The target was the heme chaperone HemW from Planctomycetota.

Target sequence: MTNILPQSVYIHIPFCKSKCLYCGFFSKPPAQFNIQKLLDAELEELKNSSFSKPIKTLYVGGGSPASIGSVALCGFLADIIKLTGTPQEFTIEINPADINELFLRKLFEIGVNRISIGIQSFNEDELVFLGRRYSPTQAEQIIKLCKKIGLTNISIDLIFAVPGSNLNTWHQDLLRAVRNDVQHISAYSLTYETNTPLEKIKSLGKIKVVNEELDRLMYERTIWLLAQEGFEQYEISNFAKPGFECKHNLTYWHNDFYIGIGPAACGYVEGLRYENINDIEKYIEQNDKTEEKTEITPIEKACQTAVLGLRLIRGIDVSKYKEKTGFDINEVFENSIRKNLGHDFLQMKGNRLSLTAKALPIADSVLSDFAEPD

Starting minibinder: SLQELIERMLKFMRHMMQRMSQVGGGVDEILEKVRKDLEEAAAGGDEDAEERVRQKFKENLVRVYKRFR

Structure prediction before any mutation:
Amino acid sequence: MTNILPQSVYIHIPFCKSKCLYCGFFSKPPAQFNIQKLLDAELEELKNSSFSKPIKTLYVGGGSPASIGSVALCGFLADIIKLTGTPQEFTIEINPADINELFLRKLFEIGVNRISIGIQSFNEDELVFLGRRYSPTQAEQIIKLCKKIGLTNISIDLIFAVPGSNLNTWHQDLLRAVRNDVQHISAYSLTYETNTPLEKIKSLGKIKVVNEELDRLMYERTIWLLAQEGFEQYEISNFAKPGFECKHNLTYWHNDFYIGIGPAACGYVEGLRYENINDIEKYIEQNDKTEEKTEITPIEKACQTAVLGLRLIRGIDVSKYKEKTGFDINEVFENSIRKNLGHDFLQMKGNRLSLTAKALPIADSVLSDFAEPD
Amino acid sequence: SLQELIERMLKFMRHMMQRMSQVGGGVDEILEKVRKDLEEAAAGGDEDAEERVRQKFKENLVRVYKRFR
């Protein structure tokens, strides 16, 4: 037996009560759909999938999973766990506007053991700009409720380079995150996603975008401050106390196999990437939930594994890369590696190829050199 | 051929976008814009066309990576 079964499952709940002004995630208002029919279809898709039991990671995301209410969501998750077994890491994404104490207690009892809270900002004006409907204090109360219940593996998402922000306001957001004693912080620069309301407003000239220099200074401030506060940067955008790295995300950066469940969700199994039907009603109706399946050649796997692995601060172990892909990374990307070593954007320390500190603000450019073999 | 190169580049970009977002919403529109950029860079069929395509692909890939972090 040479096939390796996926150890990670992503469940996409494609509903959000309010429009996301800045994100490009597939989501719809829940009132337009029969929620239970969708959840039944997702459960059926999982039943027909092959994965290791118990799975290592289960990650529930989407628009806002909690937006469908505790009865529907918790019933669904209980059924999911019967199929997957108890995962080592069971994450759910939370919008502070959609959750309360009783709901969190039910999630804990089901086996959820990691909470990812989309706070985005501790600045009220920035939350209004982003279209979020809660105060910073309400968001902090959710963190405290999680801890009270026993949900002690907490991640928060923060966005920097919001119009009107500066280094001081961003520094204060980071300090406030640290003072809430969370285990993991995701910090992203605001992007203006295609087909979002925010991108439209920008295209009309109504937004004073934070310039590249300030954006870079905010990113560098993030790295410096969080290191001082005991968070290790383990990949480009994610910072964690030791032992609290997001295991589900590591599946993606190691280019390991995973099952994607739900409309528009994506998966990767031996030799094959797939994307599910991007329409909720068609997804419910059709027996084959897949819209697109693409065979992945060995050299394509080698390129994908290199790009994804270099997002990790520890980088790529050359021997493990060869074991996974069948290729020597130094041969496949000889010129790209030589160039980036010469510019001090990459380093080879022992048997690991990794980004240098100098490269982190421009990592995307370095990674683009690995999209195809030399 | 140059068209085969463009198709491989678009396939790679699709997979990276799917990987980074876990969902496929909006991918086709982005890829169509990238396809047009690459085909425009390929125009003329001269000896430098392949290099123009590779450079344009790198520029688009950087833009895509920034969009998804």

All structures and effects on binding were computed predictions, not measurements.

The first mutant changed K to L at position 58, in binder helix 3. K58 had rested against target S368 and formed a salt bridge with D369, close to the like charge of K339. With this substitution, the binder's predicted hold on the target loosened sharply. The binder could not be placed reliably, so no new contacts could be read. The salt bridge probably mattered more than any repulsion from K339.

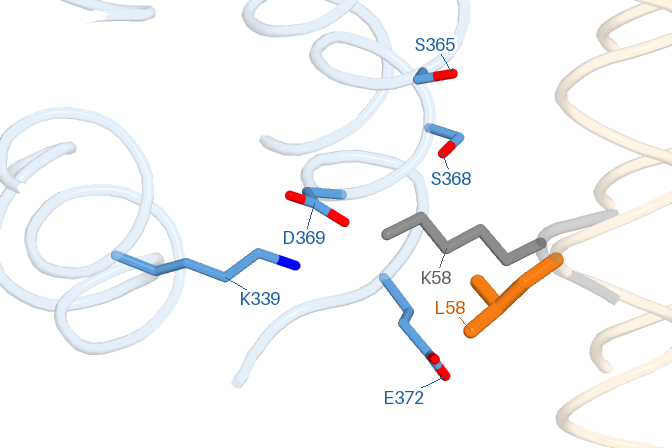
K to L at position 58, with the old side chain gray, the new one orange, and target residues including K339, S368 and D369 blue. These views use one predicted model apiece and draw its polar contacts as dashes; the text goes by what most predictions agree on, which may be fewer bonds.

Q to G at position 22 removed a binder loop side chain that had touched target Y10 and Y252 and hydrogen-bonded to the latter. The change did not appreciably alter predicted affinity. G22 kept the backbone hydrogen bond to target C266, and the side chain appeared dispensable.

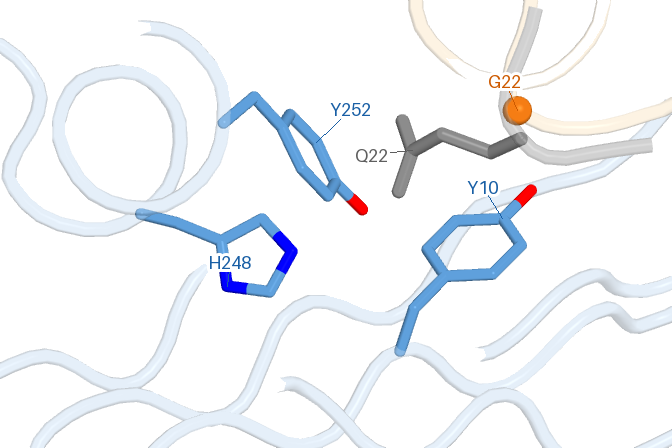
Q to G at position 22, with target Y10, H248 and Y252.

Q to Y at position 22 replaced the same glutamine, beside the two target tyrosines, with an aromatic residue. Predicted affinity for this mutant stayed about the same. Y22 lay against both tyrosines and hydrogen-bonded to target N249, but the backbone bond to C266 disappeared, as did a bond from binder R19 to the target T251 backbone. The site seemed tolerant of very different sizes, and Q22 was retained.

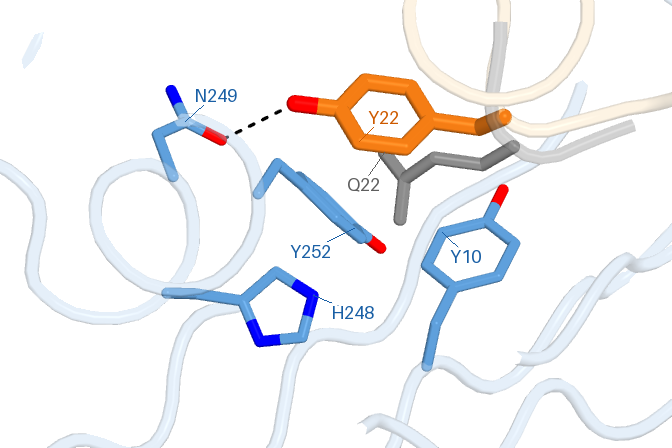
Q to Y at position 22, with target Y10, N249 and Y252.

M to R at position 16 altered a binder helix 1 residue that had nestled against target Q304, V307 and L308. The substitution greatly weakened computed affinity. No dependable bound arrangement emerged, plausibly because this largely nonpolar patch could not compensate for burying a charge.

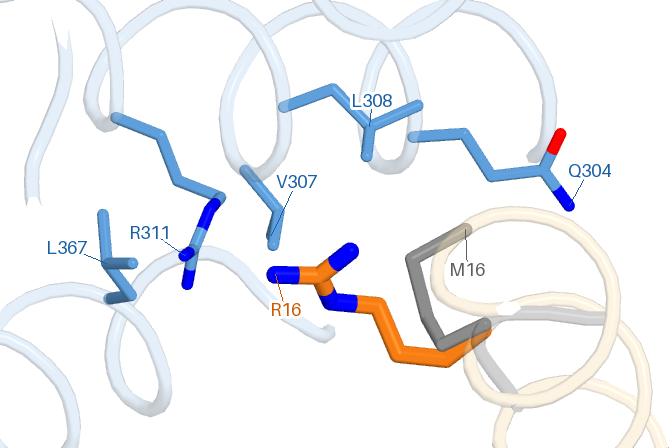
M to R at position 16, with target Q304, V307 and L308.

L to F at position 61 enlarged a binder helix 3 side chain that had touched only target S368. Introduced into the running best, it produced a gain in predicted binding and was carried forward. F61 reached target D364 and L367 as well as S368. Broader coverage of that helix apparently outweighed the loss of hydrogen bonds from binder R19 to the target backbone and of the contact between binder Y65 and target V307.

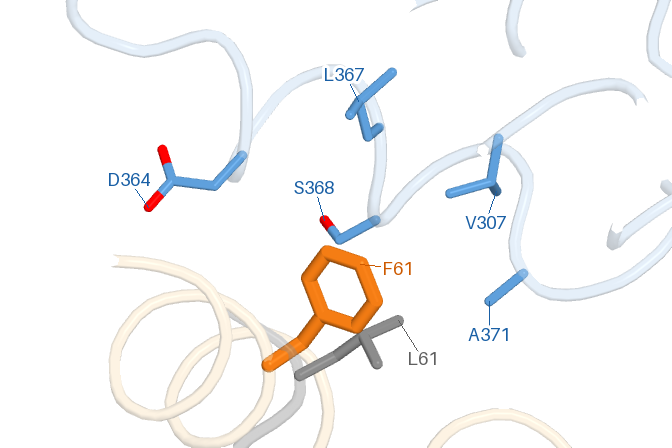
L to F at position 61, with target D364, L367 and S368.

Q to D at position 18, in binder helix 1, replaced a residue that had touched target C266 and hydrogen-bonded to E275. This mutant was expected to bind less avidly than the running best and was set aside. D18 contacted both residues but put a negative charge beside E275. Repulsion was the likely cost, and new contacts from binder R19 to target Y252, N255 and D256 did not make up for it.

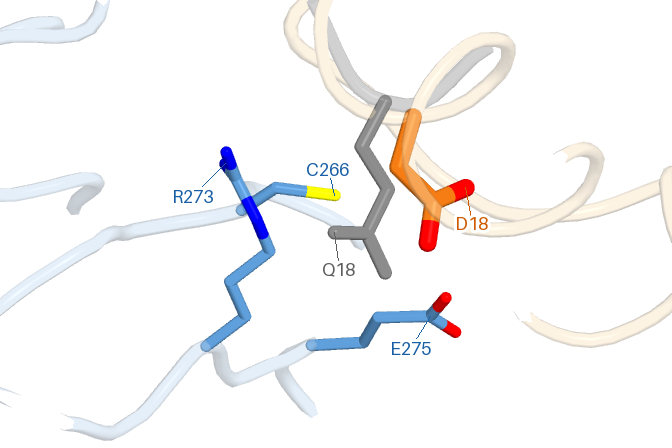
Q to D at position 18, with target C266, R273 and E275.

The next mutant changed R to Q at position 19, also in helix 1. The arginine had leaned on target Y252 and L308. With glutamine there, the modelled hold on the target tightened, and the mutant became the running best. Q19 kept both contacts and hydrogen-bonded to target N255, Y258, R273 and the Y252 backbone, although binder M16 lost touch with target V307. A neutral amide can both donate and accept hydrogen bonds, which probably suited this site better than a positive charge near R273.

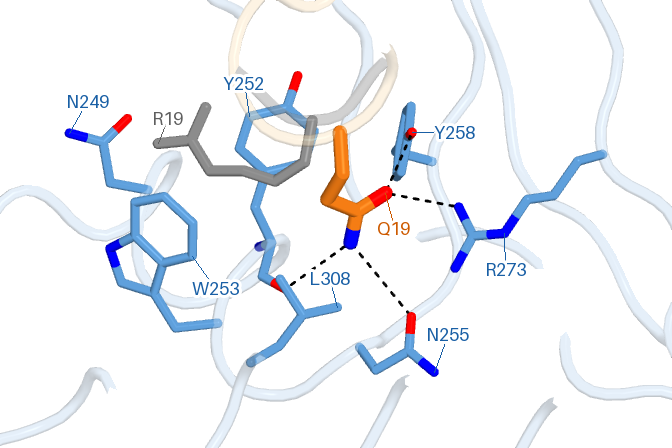
R to Q at position 19, with target Y252, N255, Y258 and R273.

H to Q at position 15 removed a ring on binder helix 1 that had lain against target R273 and T294. The change decreased predicted affinity by a wide margin. Q15 hydrogen-bonded to R273 but no longer reached T294, and binder K11 lost its salt bridge to target E300 and its bond to the E295 backbone. Contacts gained elsewhere, including a salt bridge from binder R8 to E300, did not compensate. The histidine may have helped seat this stretch of helix.

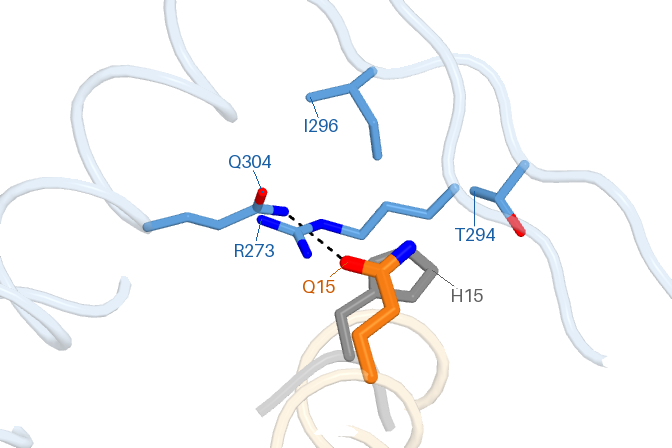
H to Q at position 15, with target R273 and T294.

Y to F at position 65 took the hydroxyl off a binder helix 3 residue that had rested on target D364. Predicted affinity went up, and the substitution joined the running best. F65 only grazed D364, so its own contacts did not explain the gain. Binder K66 now touched target T191, and the backbone of binder F68 hydrogen-bonded to target S237, suggesting that the binder's C-terminal end had settled more favorably.

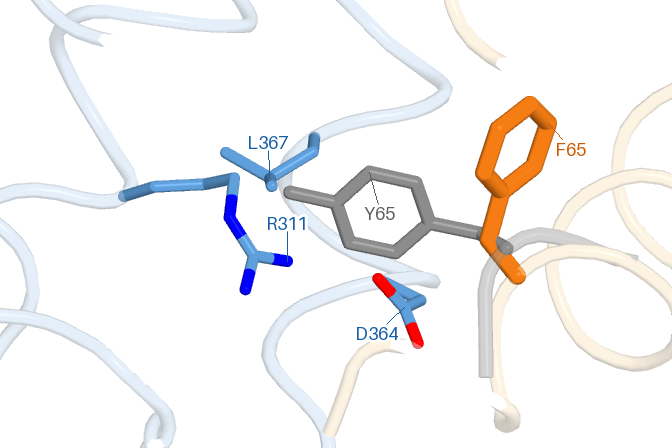
Y to F at position 65, with target R311, D364 and L367.

G to L at position 24 added a side chain where the binder loop had made a backbone hydrogen bond with target A264. This left computed affinity essentially as it was, and glycine stayed. L24 lost that bond and only brushed the target's own G24, which gained a backbone bond with binder G25. One backbone anchor may simply have replaced another.

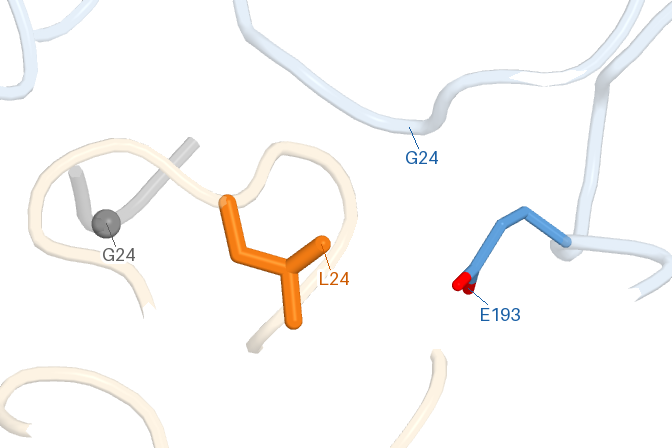
G to L at position 24, with the old binder laid onto the new pose, near target G24 and E193.

Q to V at position 18 replaced the binder glutamine that had contacted target C266 and E275. In the running best, it produced no net change in predicted binding and was not kept. V18 touched C266 but made no bond to E275. That bond therefore looked dispensable, supporting charge as the reason aspartate had fared worse.

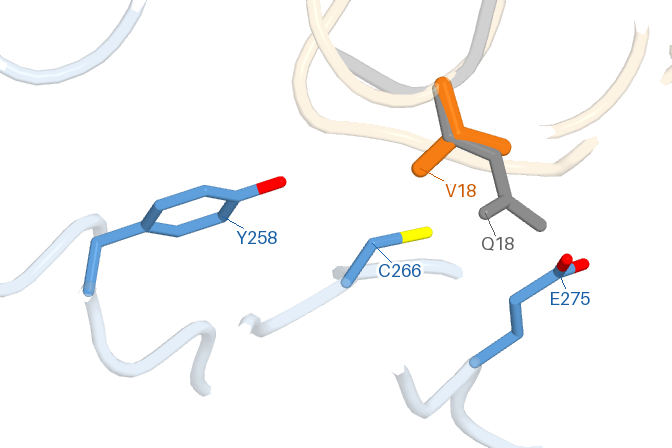
Q to V at position 18, with target Y258, C266 and E275.

R to M at position 69 changed the binder's terminal residue, which had formed a salt bridge with target D215 and touched I236. The mutant was expected to bind about as avidly as the running best, so R69 remained. M69 preserved a backbone bond with target S189 and lay against Y219, I236, P361 and D364. The added packing seemingly balanced the lost salt bridge.

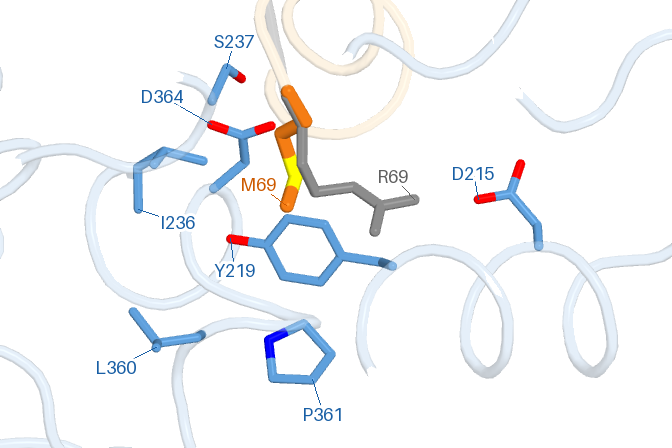
R to M at position 69, with target D215, Y219, I236 and P361.

R to K at position 54 shortened a binder helix 3 residue that had only skimmed target E372. With lysine there, the predicted hold on the target was practically unchanged, and the running best stood. K54 made no persistent target contact, consistent with a peripheral position.

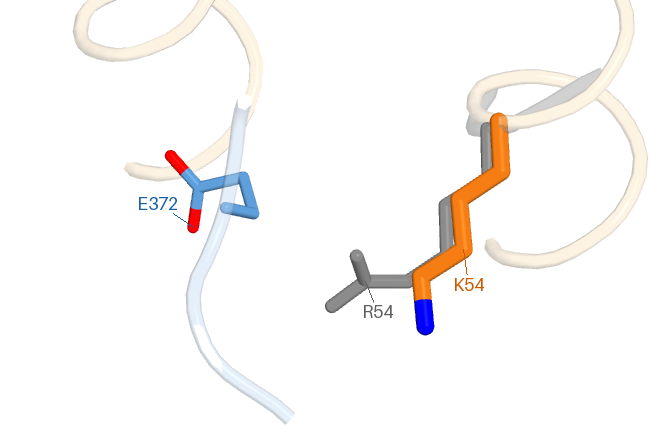
R to K at position 54, with target E372.

The best design overall combined L to F at position 61, R to Q at position 19 and Y to F at position 65. It was predicted to bind far better than the start, with a confidently modelled interface.

Final sequence: SLQELIERMLKFMRHMMQQMSQVGGGVDEILEKVRKDLEEAAAGGDEDAEERVRQKFKENFVRVFKRFR

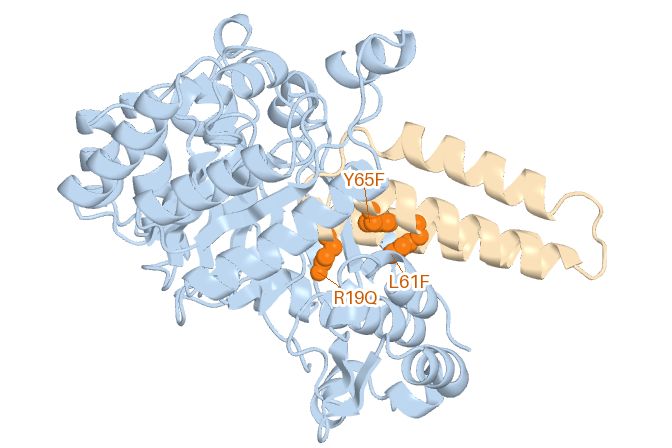
The final complex, with the target pale blue, the binder pale orange, and side chains that differ from the start as orange spheres.

The predictions favored a binder that gripped HemW through helices 1 and 3. Helix 1 did best with histidine at 15, nonpolar methionine at 16 and a neutral hydrogen-bonding amide at 19. Binder K11 and F12 also made close contacts but were never varied. Helix 3 did best with lysine at 58, paired with target D369, and phenylalanine at both 61 and 65. Binder positions 22, 24, 54 and 69 tolerated the substitutions tried, and 18 accepted either glutamine or valine. The predictions argued against an acid at 18 beside target E275, a positive charge at 16, glutamine in place of the ring at 15, and trading the salt bridge at 58 for a nonpolar side chain.